# Nanobody replacements against Tistrella peptidase S1

The target was peptidase S1 from Tistrella: MFVGGCLMLCPQALAADPEGARMAAPHFGTVQLTSGFVQDPYPVGVIGGGTVPAADFVAGCPGFLGGDRPDLVLDFQAGNRPLHLYAVAASDTALVVGFPDGSWRCADDGAAGDRNPALTIDAPASGRYAIWLAGVERRDLPVPGAVIVSEVEPYR

The starting nanobody binder was: QVQLQESGGGLVQPGGSLRLSCAASGSTVSNNVVGWYRQAPGKQREPVAISTNSGNIVYAEPVKGRFTISRDNAQNKVYLQMNSLKPEDTAVYYCWLVDLRRRTASWGQGTQVTVSS

Predicted complex (target, then binder):
């Protein structure tokens, strides 16, 4: 009996699996930091952007990201200080972060004259933060930049 | 104001080498994120190499093993050593700097690299 030929699993479109992507190995490395880290601010070079709408990860988030894995992962041992994450790039971006508890946040550059997305976590949990630099200008445009981790210099 | 000036481009045969130089003023190389980007005719600008002051270095996949980014903090310069050059490396190469205190990015005016037999 021929049943295998009827297994036309019309795969879901190229839509990302945000939870699978959050757990995947990052493109540009894993950074291990403990609260009080000496080099602060701590920049990590990334190439962001991609084909998957950032809104698929966080509703209302602008831009496009690599839907298969994070740009970088931060393994963070938290202390009693807020944690600041921000990015600097040559074009408009948004920062998408998957938190250790499975929640998500997006920071964009919605403030007038401010092209750099920034996120402050007042009481950060220890654990794995999956981070994307989403490119807002257009789909599938590589976005070179830096993601900055800091406890001492909030984005102003 | 941050200013970046690239030099060292030129015409080279396939398999050859070039060393690009980028002189920075108005900011310091040692404290900041620097990189190289390129744009070939009719194509989008693409990243080549990024270096942070924390020692993190990122290379675009087509140049891994052939290109090396480095810094000269005393002269406030960034270099790109390009070995085993291929025709597809033909592009204008731009130096780039992120000033971490100002939270701004700046580009140089570019230097032409042409790889042709």
């Amino acid at each position: 009996m021929f049943v295998g030929g009827c297994l036309m699993l019309c795969p879901q479109a190229l839509a990302a699996d945000p939870e699978g992507a959050r757990m995947a190995a990052p493109h540009f490395g894993t950074v291990q930091l403990t609260s009080g880290f000496v080099q602060d601010p701590y920049p990590v070079g990334v190439i962001g952007g991609g084909t998957v709408p950032a809104a698929d990860f966080v509703a209302g988030c602008p831009g496009f990201l690599g839907g298969d894995r994070p740009d970088l992962v931060l393994d963070f041992q938290a202390g009693n200080r807020p944690l600041h994450l921000y990015a600097v790039a040559a074009s408009d971006t948004a920062l998408v972060v998957g938190f250790p508890d499975g929640s998500w946040r997006c920071a964009d550059d919605g403030a007038a004259g401010d092209r750099n997305p920034a996120l402050t976590i007042d009481a950060p949990a220890s654990g794995r933060y999956a981070i994307w630099l989403a490119g807002v200008e257009r789909r599938d445009l590589p976005v070179p930049g830096a993601v900055i981790v800091s406890e001492v210099e909030p984005y102003r | 104001q941050v200013q970046l000036q690239e030099s060292g481009g030129g015409l080279v045969q396939p398999g050859g080498s070039l060393r690009l130089s980028c002189a920075a003023s108005g900011s310091t190389v040692s404290n900041n994120v620097v990189g190289w980007y390129r744009q070939a005719p009719g194509k989008q600008r693409e990243p080549v190499a990024i270096s942070t002051n924390s020692g993190n270095i990122v290379y675009a996949e087509p140049v891994k093993g052939r290109f090396t980014i480095s810094r000269d903090n005393a002269q406030n310069k960034v270099y790109l050593q390009m070995n085993s050059l291929k025709p597809e490396d033909t592009a204008v190469y731009y130096c780039w700097l992120v000033d971490l205190r100002r939270r701004t990015a700046s580009w140089g005016q570019g230097t032409q690299v042409t790889v042709s037999s």

All structures and binding outcomes described here were computed, and none was measured.

## Step 1: Ser54→Ala + Arg102→Ser

Together, Ser54→Ala + Arg102→Ser were predicted to help binding, and the variant became the working design. In the binder's CDR2, Ser54 had rested against target Tyr42 and hydrogen-bonded to the Pro43 backbone. Alanine gave up that bond but touched both Gln39 and Tyr42, while binder Asn53 lost its bond to Gln39. CDR3 position 102 had no lasting contact before or after, so the contacts left the gain unexplained.

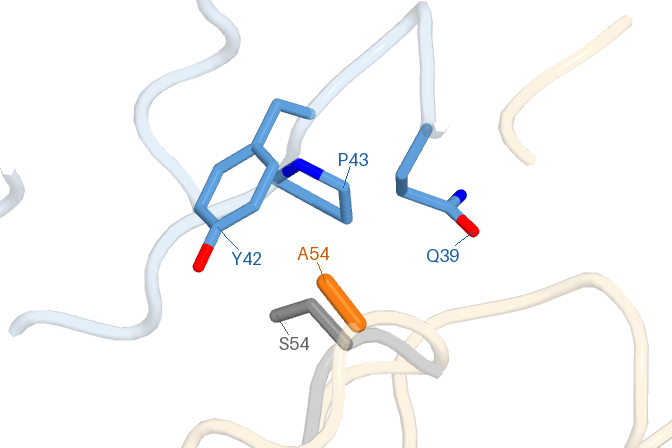
Ser54→Ala, with the old side chain gray, the new one orange, and target Gln39, Tyr42 and Pro43 blue. Only one of the repeated predictions is pictured each time, with dashes for its possible hydrogen bonds; only those that persist from model to model count as bonds in the text.

## Step 2: Ile50→Met

Following Ile50→Met, the target was predicted to be bound less well, so isoleucine stayed. This CDR2 residue had touched target Gly145's neighbor Pro144, as well as Gly45. Methionine kept only Gly45, and binder Val33 lost target Ala146. A compact, branched side chain may have fitted better than a flexible one.

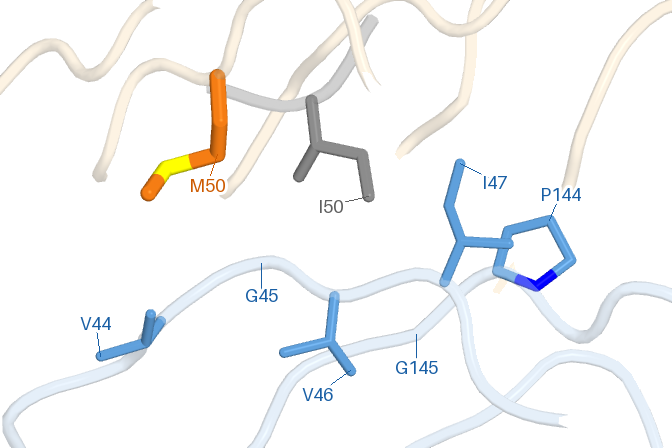
Ile50→Met beside target Gly45 and Pro144.

## Step 3: Ile50→Leu + Asn56→Thr

As a result of Ile50→Leu + Asn56→Thr, much predicted affinity was lost, and the pair was dropped. In CDR2, Ile50 had bridged target Gly45 and Pro144, while Asn56 had touched target Val44 and hydrogen-bonded to the Gly45 backbone. The variant could not be placed reliably, leaving its contacts unknown.

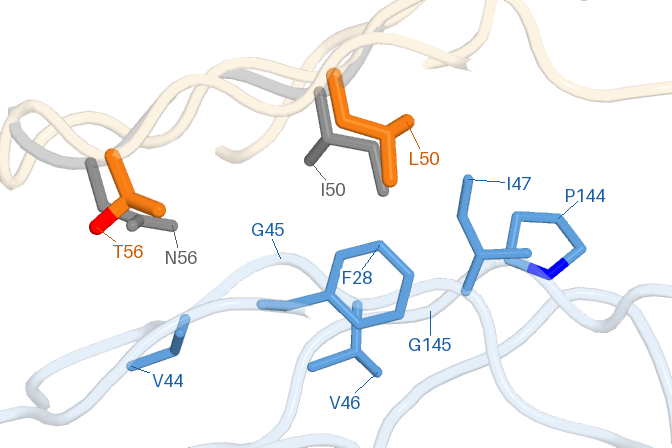
Ile50→Leu + Asn56→Thr near target Val44, Gly45 and Pro144.

## Step 4: Ala105→Ile

With Ala105→Ile in place, the binder was predicted to outbind the working design by a wide margin, and the replacement was kept. In CDR3, alanine had touched target Ala90, whereas isoleucine lay against Val88 and Ala89. The larger hydrophobic side chain probably covered this nonpolar strand better, outweighing the lost contact between binder Trp96 and target Gly145.

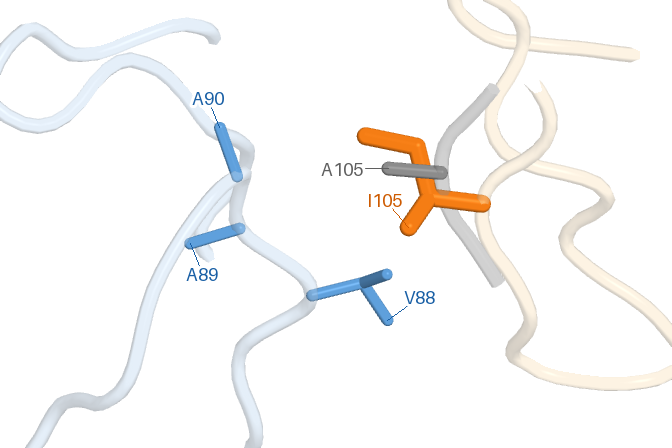
Ala105→Ile beside target Val88, Ala89 and Ala90.

## Step 5: Thr52→Val

Carrying Thr52→Val, the binder formed a far weaker modelled interaction than the working design, so threonine stayed. This CDR2 residue had sat against target Pro43 and Val44, and the variant had no dependable pose. Valine is close to threonine in shape but has a methyl in place of the hydroxyl, suggesting that the polar group mattered.

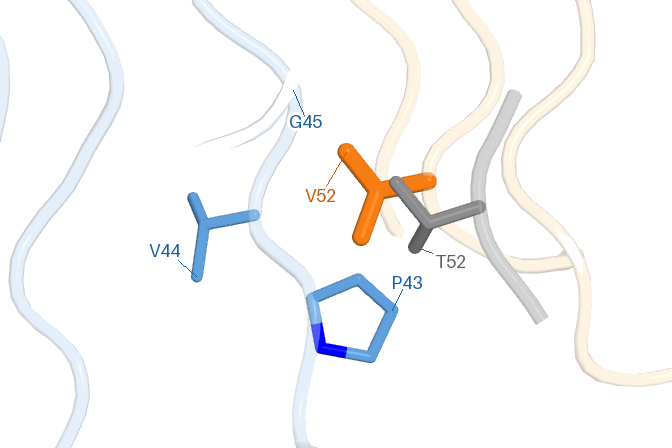
Thr52→Val, laid onto the earlier design's pose, near target Pro43, Val44 and Gly45.

## Step 6: Val98→Pro + Arg103→Gly

The CDR3 pair Val98→Pro + Arg103→Gly badly hurt predicted binding and was discarded. Proline preserved the contact with target Val88. Glycine kept a backbone hydrogen bond to target Asn116 but lost arginine's packing against Tyr86 and Tyr155. The binder shifted, with its Val33 leaving target Pro43 and its Pro47 leaving target Ile47 and Pro142. Either uncovering the tyrosines or altering the loop's backbone could have been responsible.

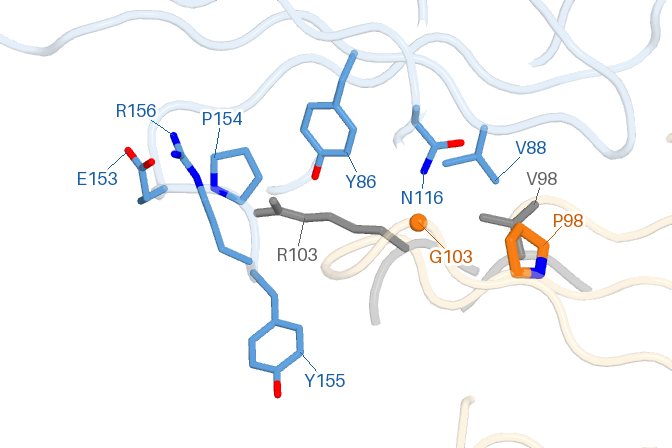
Val98→Pro + Arg103→Gly near target Tyr86, Val88 and Tyr155.

## Step 7: Val33→Pro + Arg103→Ala

Following Val33→Pro + Arg103→Ala, computed binding was far worse, and the working design stood. Val33 in CDR1 had touched target Pro43 and Ala146, and binder Arg103 had covered the two target tyrosines. No trustworthy pose emerged to show what either replacement did.

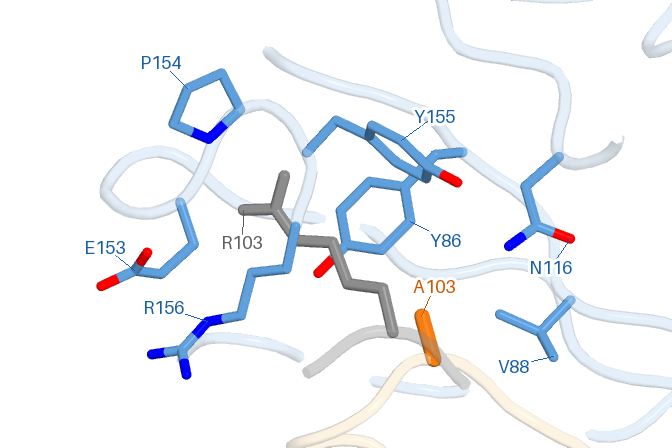
Arg103→Ala near target Tyr86, Asn116 and Tyr155.

## Step 8: Asn53→Ser + Arg103→Leu

As a result of Asn53→Ser + Arg103→Leu, predicted affinity was about unchanged, and neither was adopted. In CDR2, Asn53 had only grazed target Gln39 and Pro43, whereas serine bonded to Gln39 through its backbone. Leucine retained the contacts with target Tyr86, Tyr155 and Asn116 and added Val88. This suggested that binder position 103 did not need a positive charge.

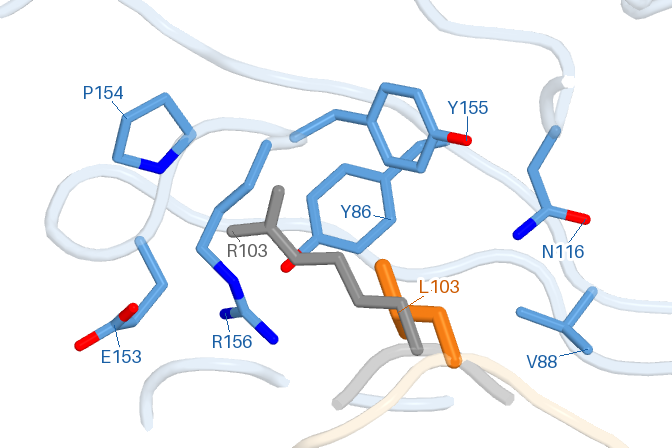
Arg103→Leu beside target Tyr86, Val88 and Tyr155.

## Step 9: Thr52→Ala

With Thr52→Ala in place, the binder was predicted to underperform the working design, which was retained. Threonine's packing against target Pro43 and Val44 gave way to glancing contacts with Pro43 and Gly45. Taken with the valine result, this suggested that the site suited threonine's combination of bulk and a hydroxyl.

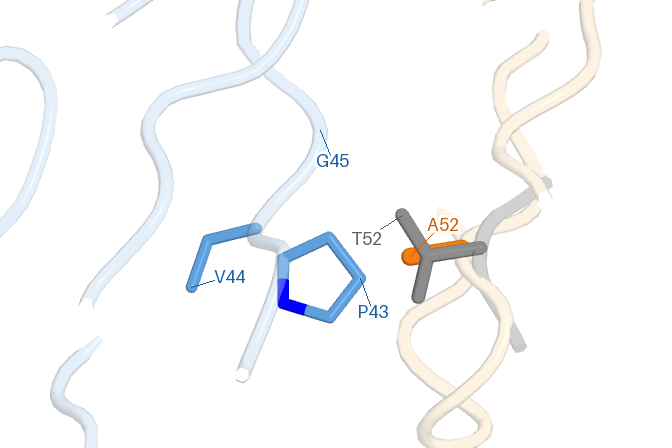
Thr52→Ala beside target Pro43, Val44 and Gly45.

## Step 10: Ala54→Pro + Ile105→Ala

Carrying Ala54→Pro + Ile105→Ala, the binder formed a much weaker predicted interaction and was set aside. Proline lost Ala54's contacts with target Gln39 and Tyr42. Alanine at 105 no longer reached target Val88 and only brushed Ala89. The loss agreed with step 4, although proline may also have contributed.

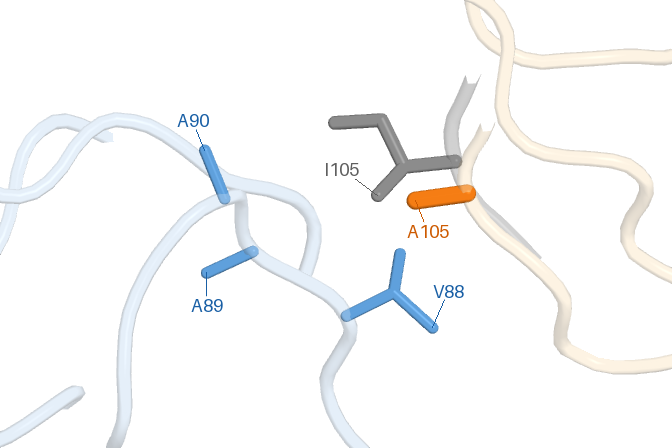
Ile105→Ala beside target Val88, Ala89 and Ala90.

## Step 11: Ala54→Pro + Arg103→Gly

The combination Ala54→Pro + Arg103→Gly sharply reduced modelled binding and was not kept. Here proline still touched target Tyr42, though not Gln39. Glycine merely skimmed target Val88, Asn116 and Tyr155, losing arginine's packing and backbone bond. Removing the side chain from the tyrosines was again a plausible cost, though not separable from proline's effect.

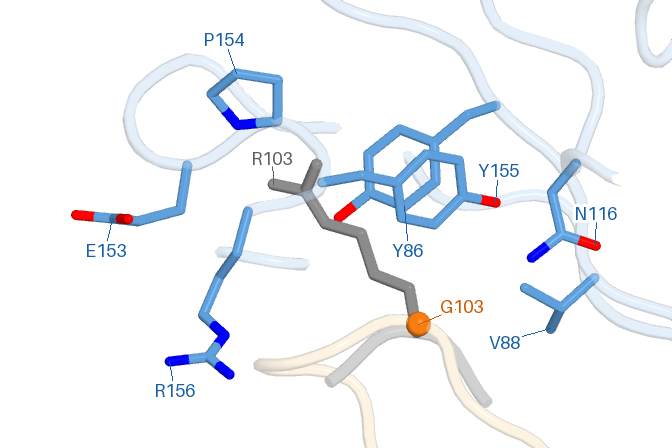
Arg103→Gly near target Tyr86, Asn116 and Tyr155.

## Step 12: Asn56→Arg + Arg103→Ile

Following Asn56→Arg + Arg103→Ile, the target was expected to be bound less well, and both were dropped. Arg56 exchanged asparagine's bond to the target Gly45 backbone for hydrogen bonds to His27 and packing against Phe28. Ile103 left the tyrosines for target Pro41, Val88 and Ile148. The binder shifted, and its framework Glu46 formed a salt bridge with target Arg138, but the new contacts apparently did not repay those lost.

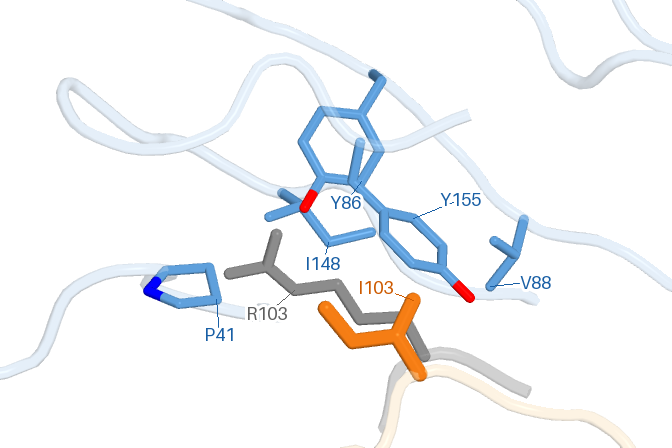
Arg103→Ile near target Pro41, Val88 and Ile148, with the old binder laid onto the new pose.

## Step 13: Asn53→Asp

As a result of Asn53→Asp, predicted affinity fell steeply, so asparagine stayed. Its faint contacts with target Gln39 and Pro43 were replaced by no persistent ones, and binder Thr52 lost target Val44. These small changes hardly explained so large a drop, although a negative charge may have been unwelcome here.

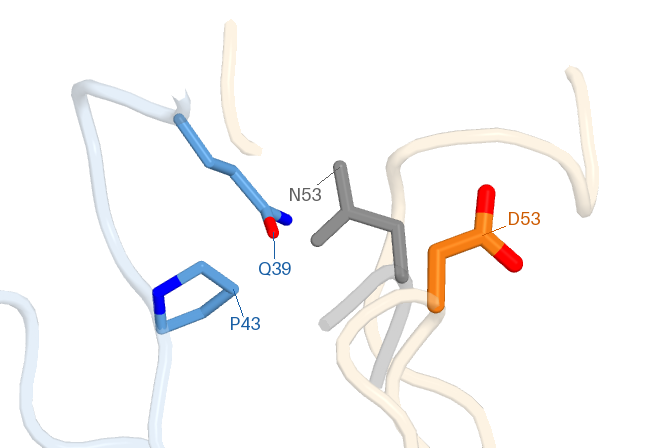
Asn53→Asp near target Gln39 and Pro43.

## Step 14: Val33→Pro + Ile105→Ala

With Val33→Pro + Ile105→Ala in place, the binder was predicted to fall far short of the working design and was discarded. The pair replaced the valine touching target Pro43 and Ala146 and the isoleucine covering target Val88 and Ala89. The resulting pose was uncertain, and proline's share of the loss could not be separated out.

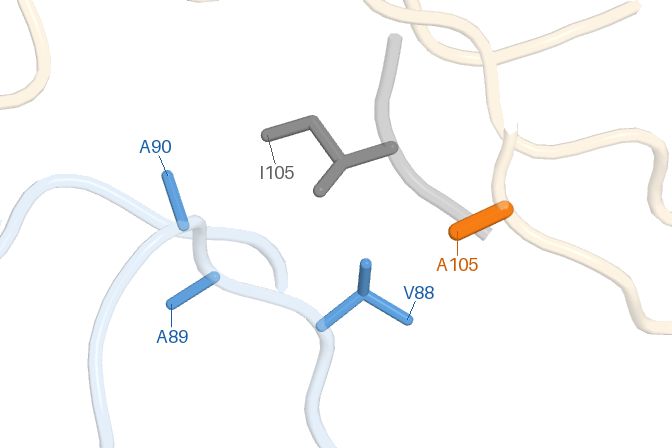
Ile105→Ala near target Val88, Ala89 and Ala90.

## Step 15: Arg103→Gln + Thr104→Arg

Carrying Arg103→Gln + Thr104→Arg, the binder formed a stronger predicted interaction and became the working design. Glutamine preserved the packing against target Tyr86 and Tyr155 and the backbone bond to Asn116. It added hydrogen bonds to Tyr86 and the backbones of Pro154 and Arg156, plausibly because its amide can both donate and accept. CDR3 position 104 only grazed target Val88 before and after. The contacts pointed to glutamine, but neither replacement was tested alone.

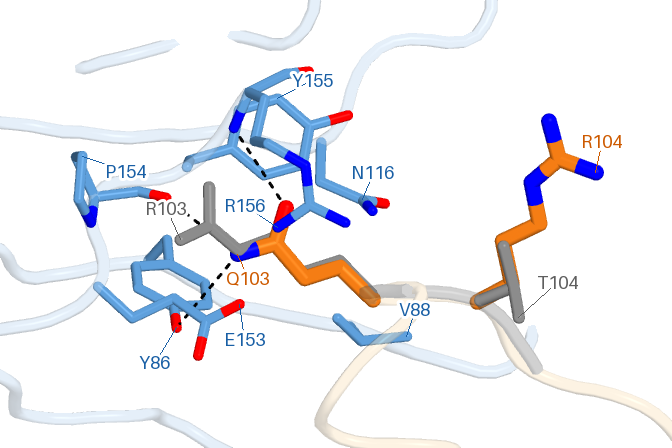
Arg103→Gln + Thr104→Arg near target Tyr86, Pro154, Tyr155 and Arg156.

## Step 16: Asn56→Lys

Asn56→Lys hurt computed binding and was not adopted. Lysine reached target Phe28 but gave up Val44 and the Gly45 backbone bond. The binder shifted much as in step 12: its Glu46 paired with target Arg138, and its Val33 left target Pro43 and Ala146. Long, positive side chains at 56 therefore seemed to pull the interface out of register.

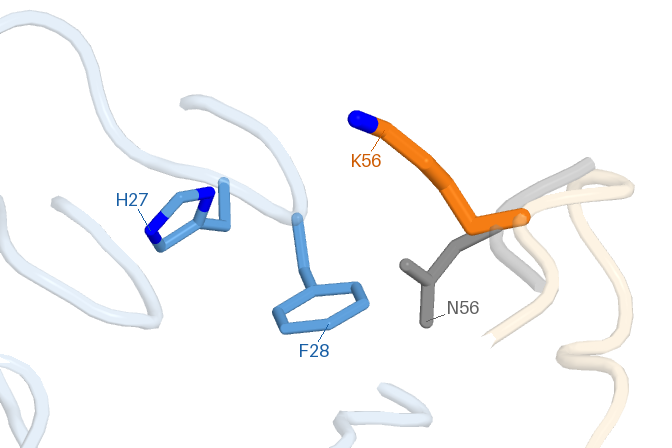
Asn56→Lys near target His27 and Phe28, with the old binder laid onto the new pose.

## Step 17: Ser102→Asp + Gln103→Arg

Following Ser102→Asp + Gln103→Arg, predicted binding was worse, and the working design stood. Arginine kept the tyrosine packing and the bond to target Asn116 but lacked glutamine's additional hydrogen bonds, and binder Ile105 lost target Val88. This supported a role for glutamine, although Asp102, which like serine made no stable contact, could have acted through its charge.

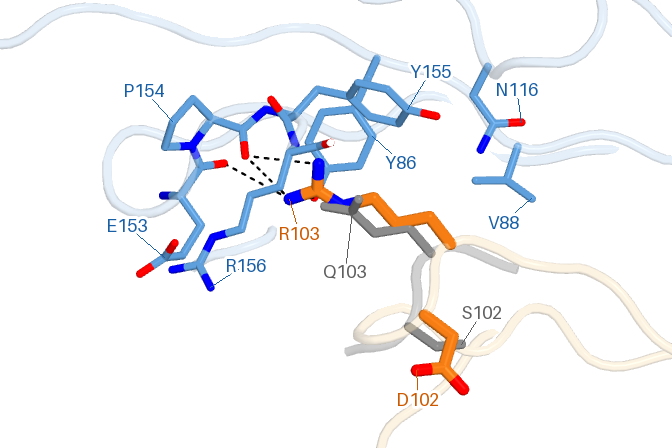
Ser102→Asp + Gln103→Arg near target Tyr86, Asn116 and Tyr155.

## The resulting design

The best design carried Ser54→Ala + Arg102→Ser + Arg103→Gln + Thr104→Arg + Ala105→Ile and was predicted to bind far better than the starting nanobody.

Its sequence was: QVQLQESGGGLVQPGGSLRLSCAASGSTVSNNVVGWYRQAPGKQREPVAISTNAGNIVYAEPVKGRFTISRDNAQNKVYLQMNSLKPEDTAVYYCWLVDLRSQRISWGQGTQVTVSS

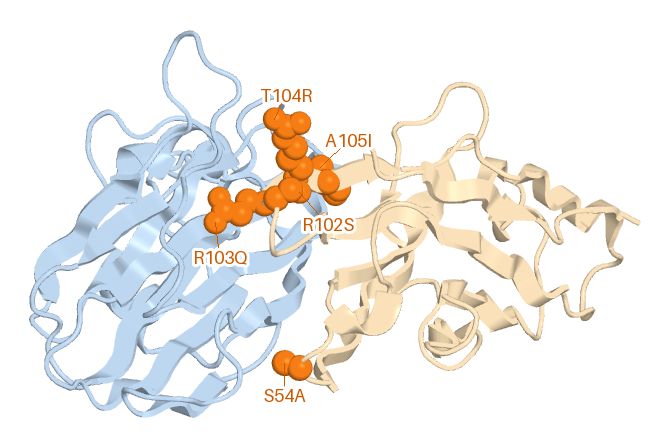
The whole final complex, with the target pale blue, the binder pale orange and the changed side chains as orange spheres.

## What the predictions favored

In CDR3, the predictions favored hydrophobic bulk at 105, where isoleucine against target Val88 gave the only gain traced to a single replacement. At 103 they favored a side chain that covered target Tyr86 and Tyr155. Arginine and leucine both did so, and the best design used glutamine, which added hydrogen bonds.

In CDR2, they favored keeping Ile50, Thr52 and Asn56 along the target strand around Gly45, with a neutral residue at 53 and a small one at 54. Binder Val33, Val98 and Leu100, with framework Tyr37 and Pro47, supplied further nonpolar packing, although none was tested alone.

The single replacements to avoid were methionine at 50, valine or alanine at 52, aspartate at 53 and lysine at 56. Pairs containing proline at 33, 54 or 98, or glycine or alanine at 103, were all predicted to bind far worse. Every variant that settled into a shifted pose lost predicted affinity, even when it gained a salt bridge.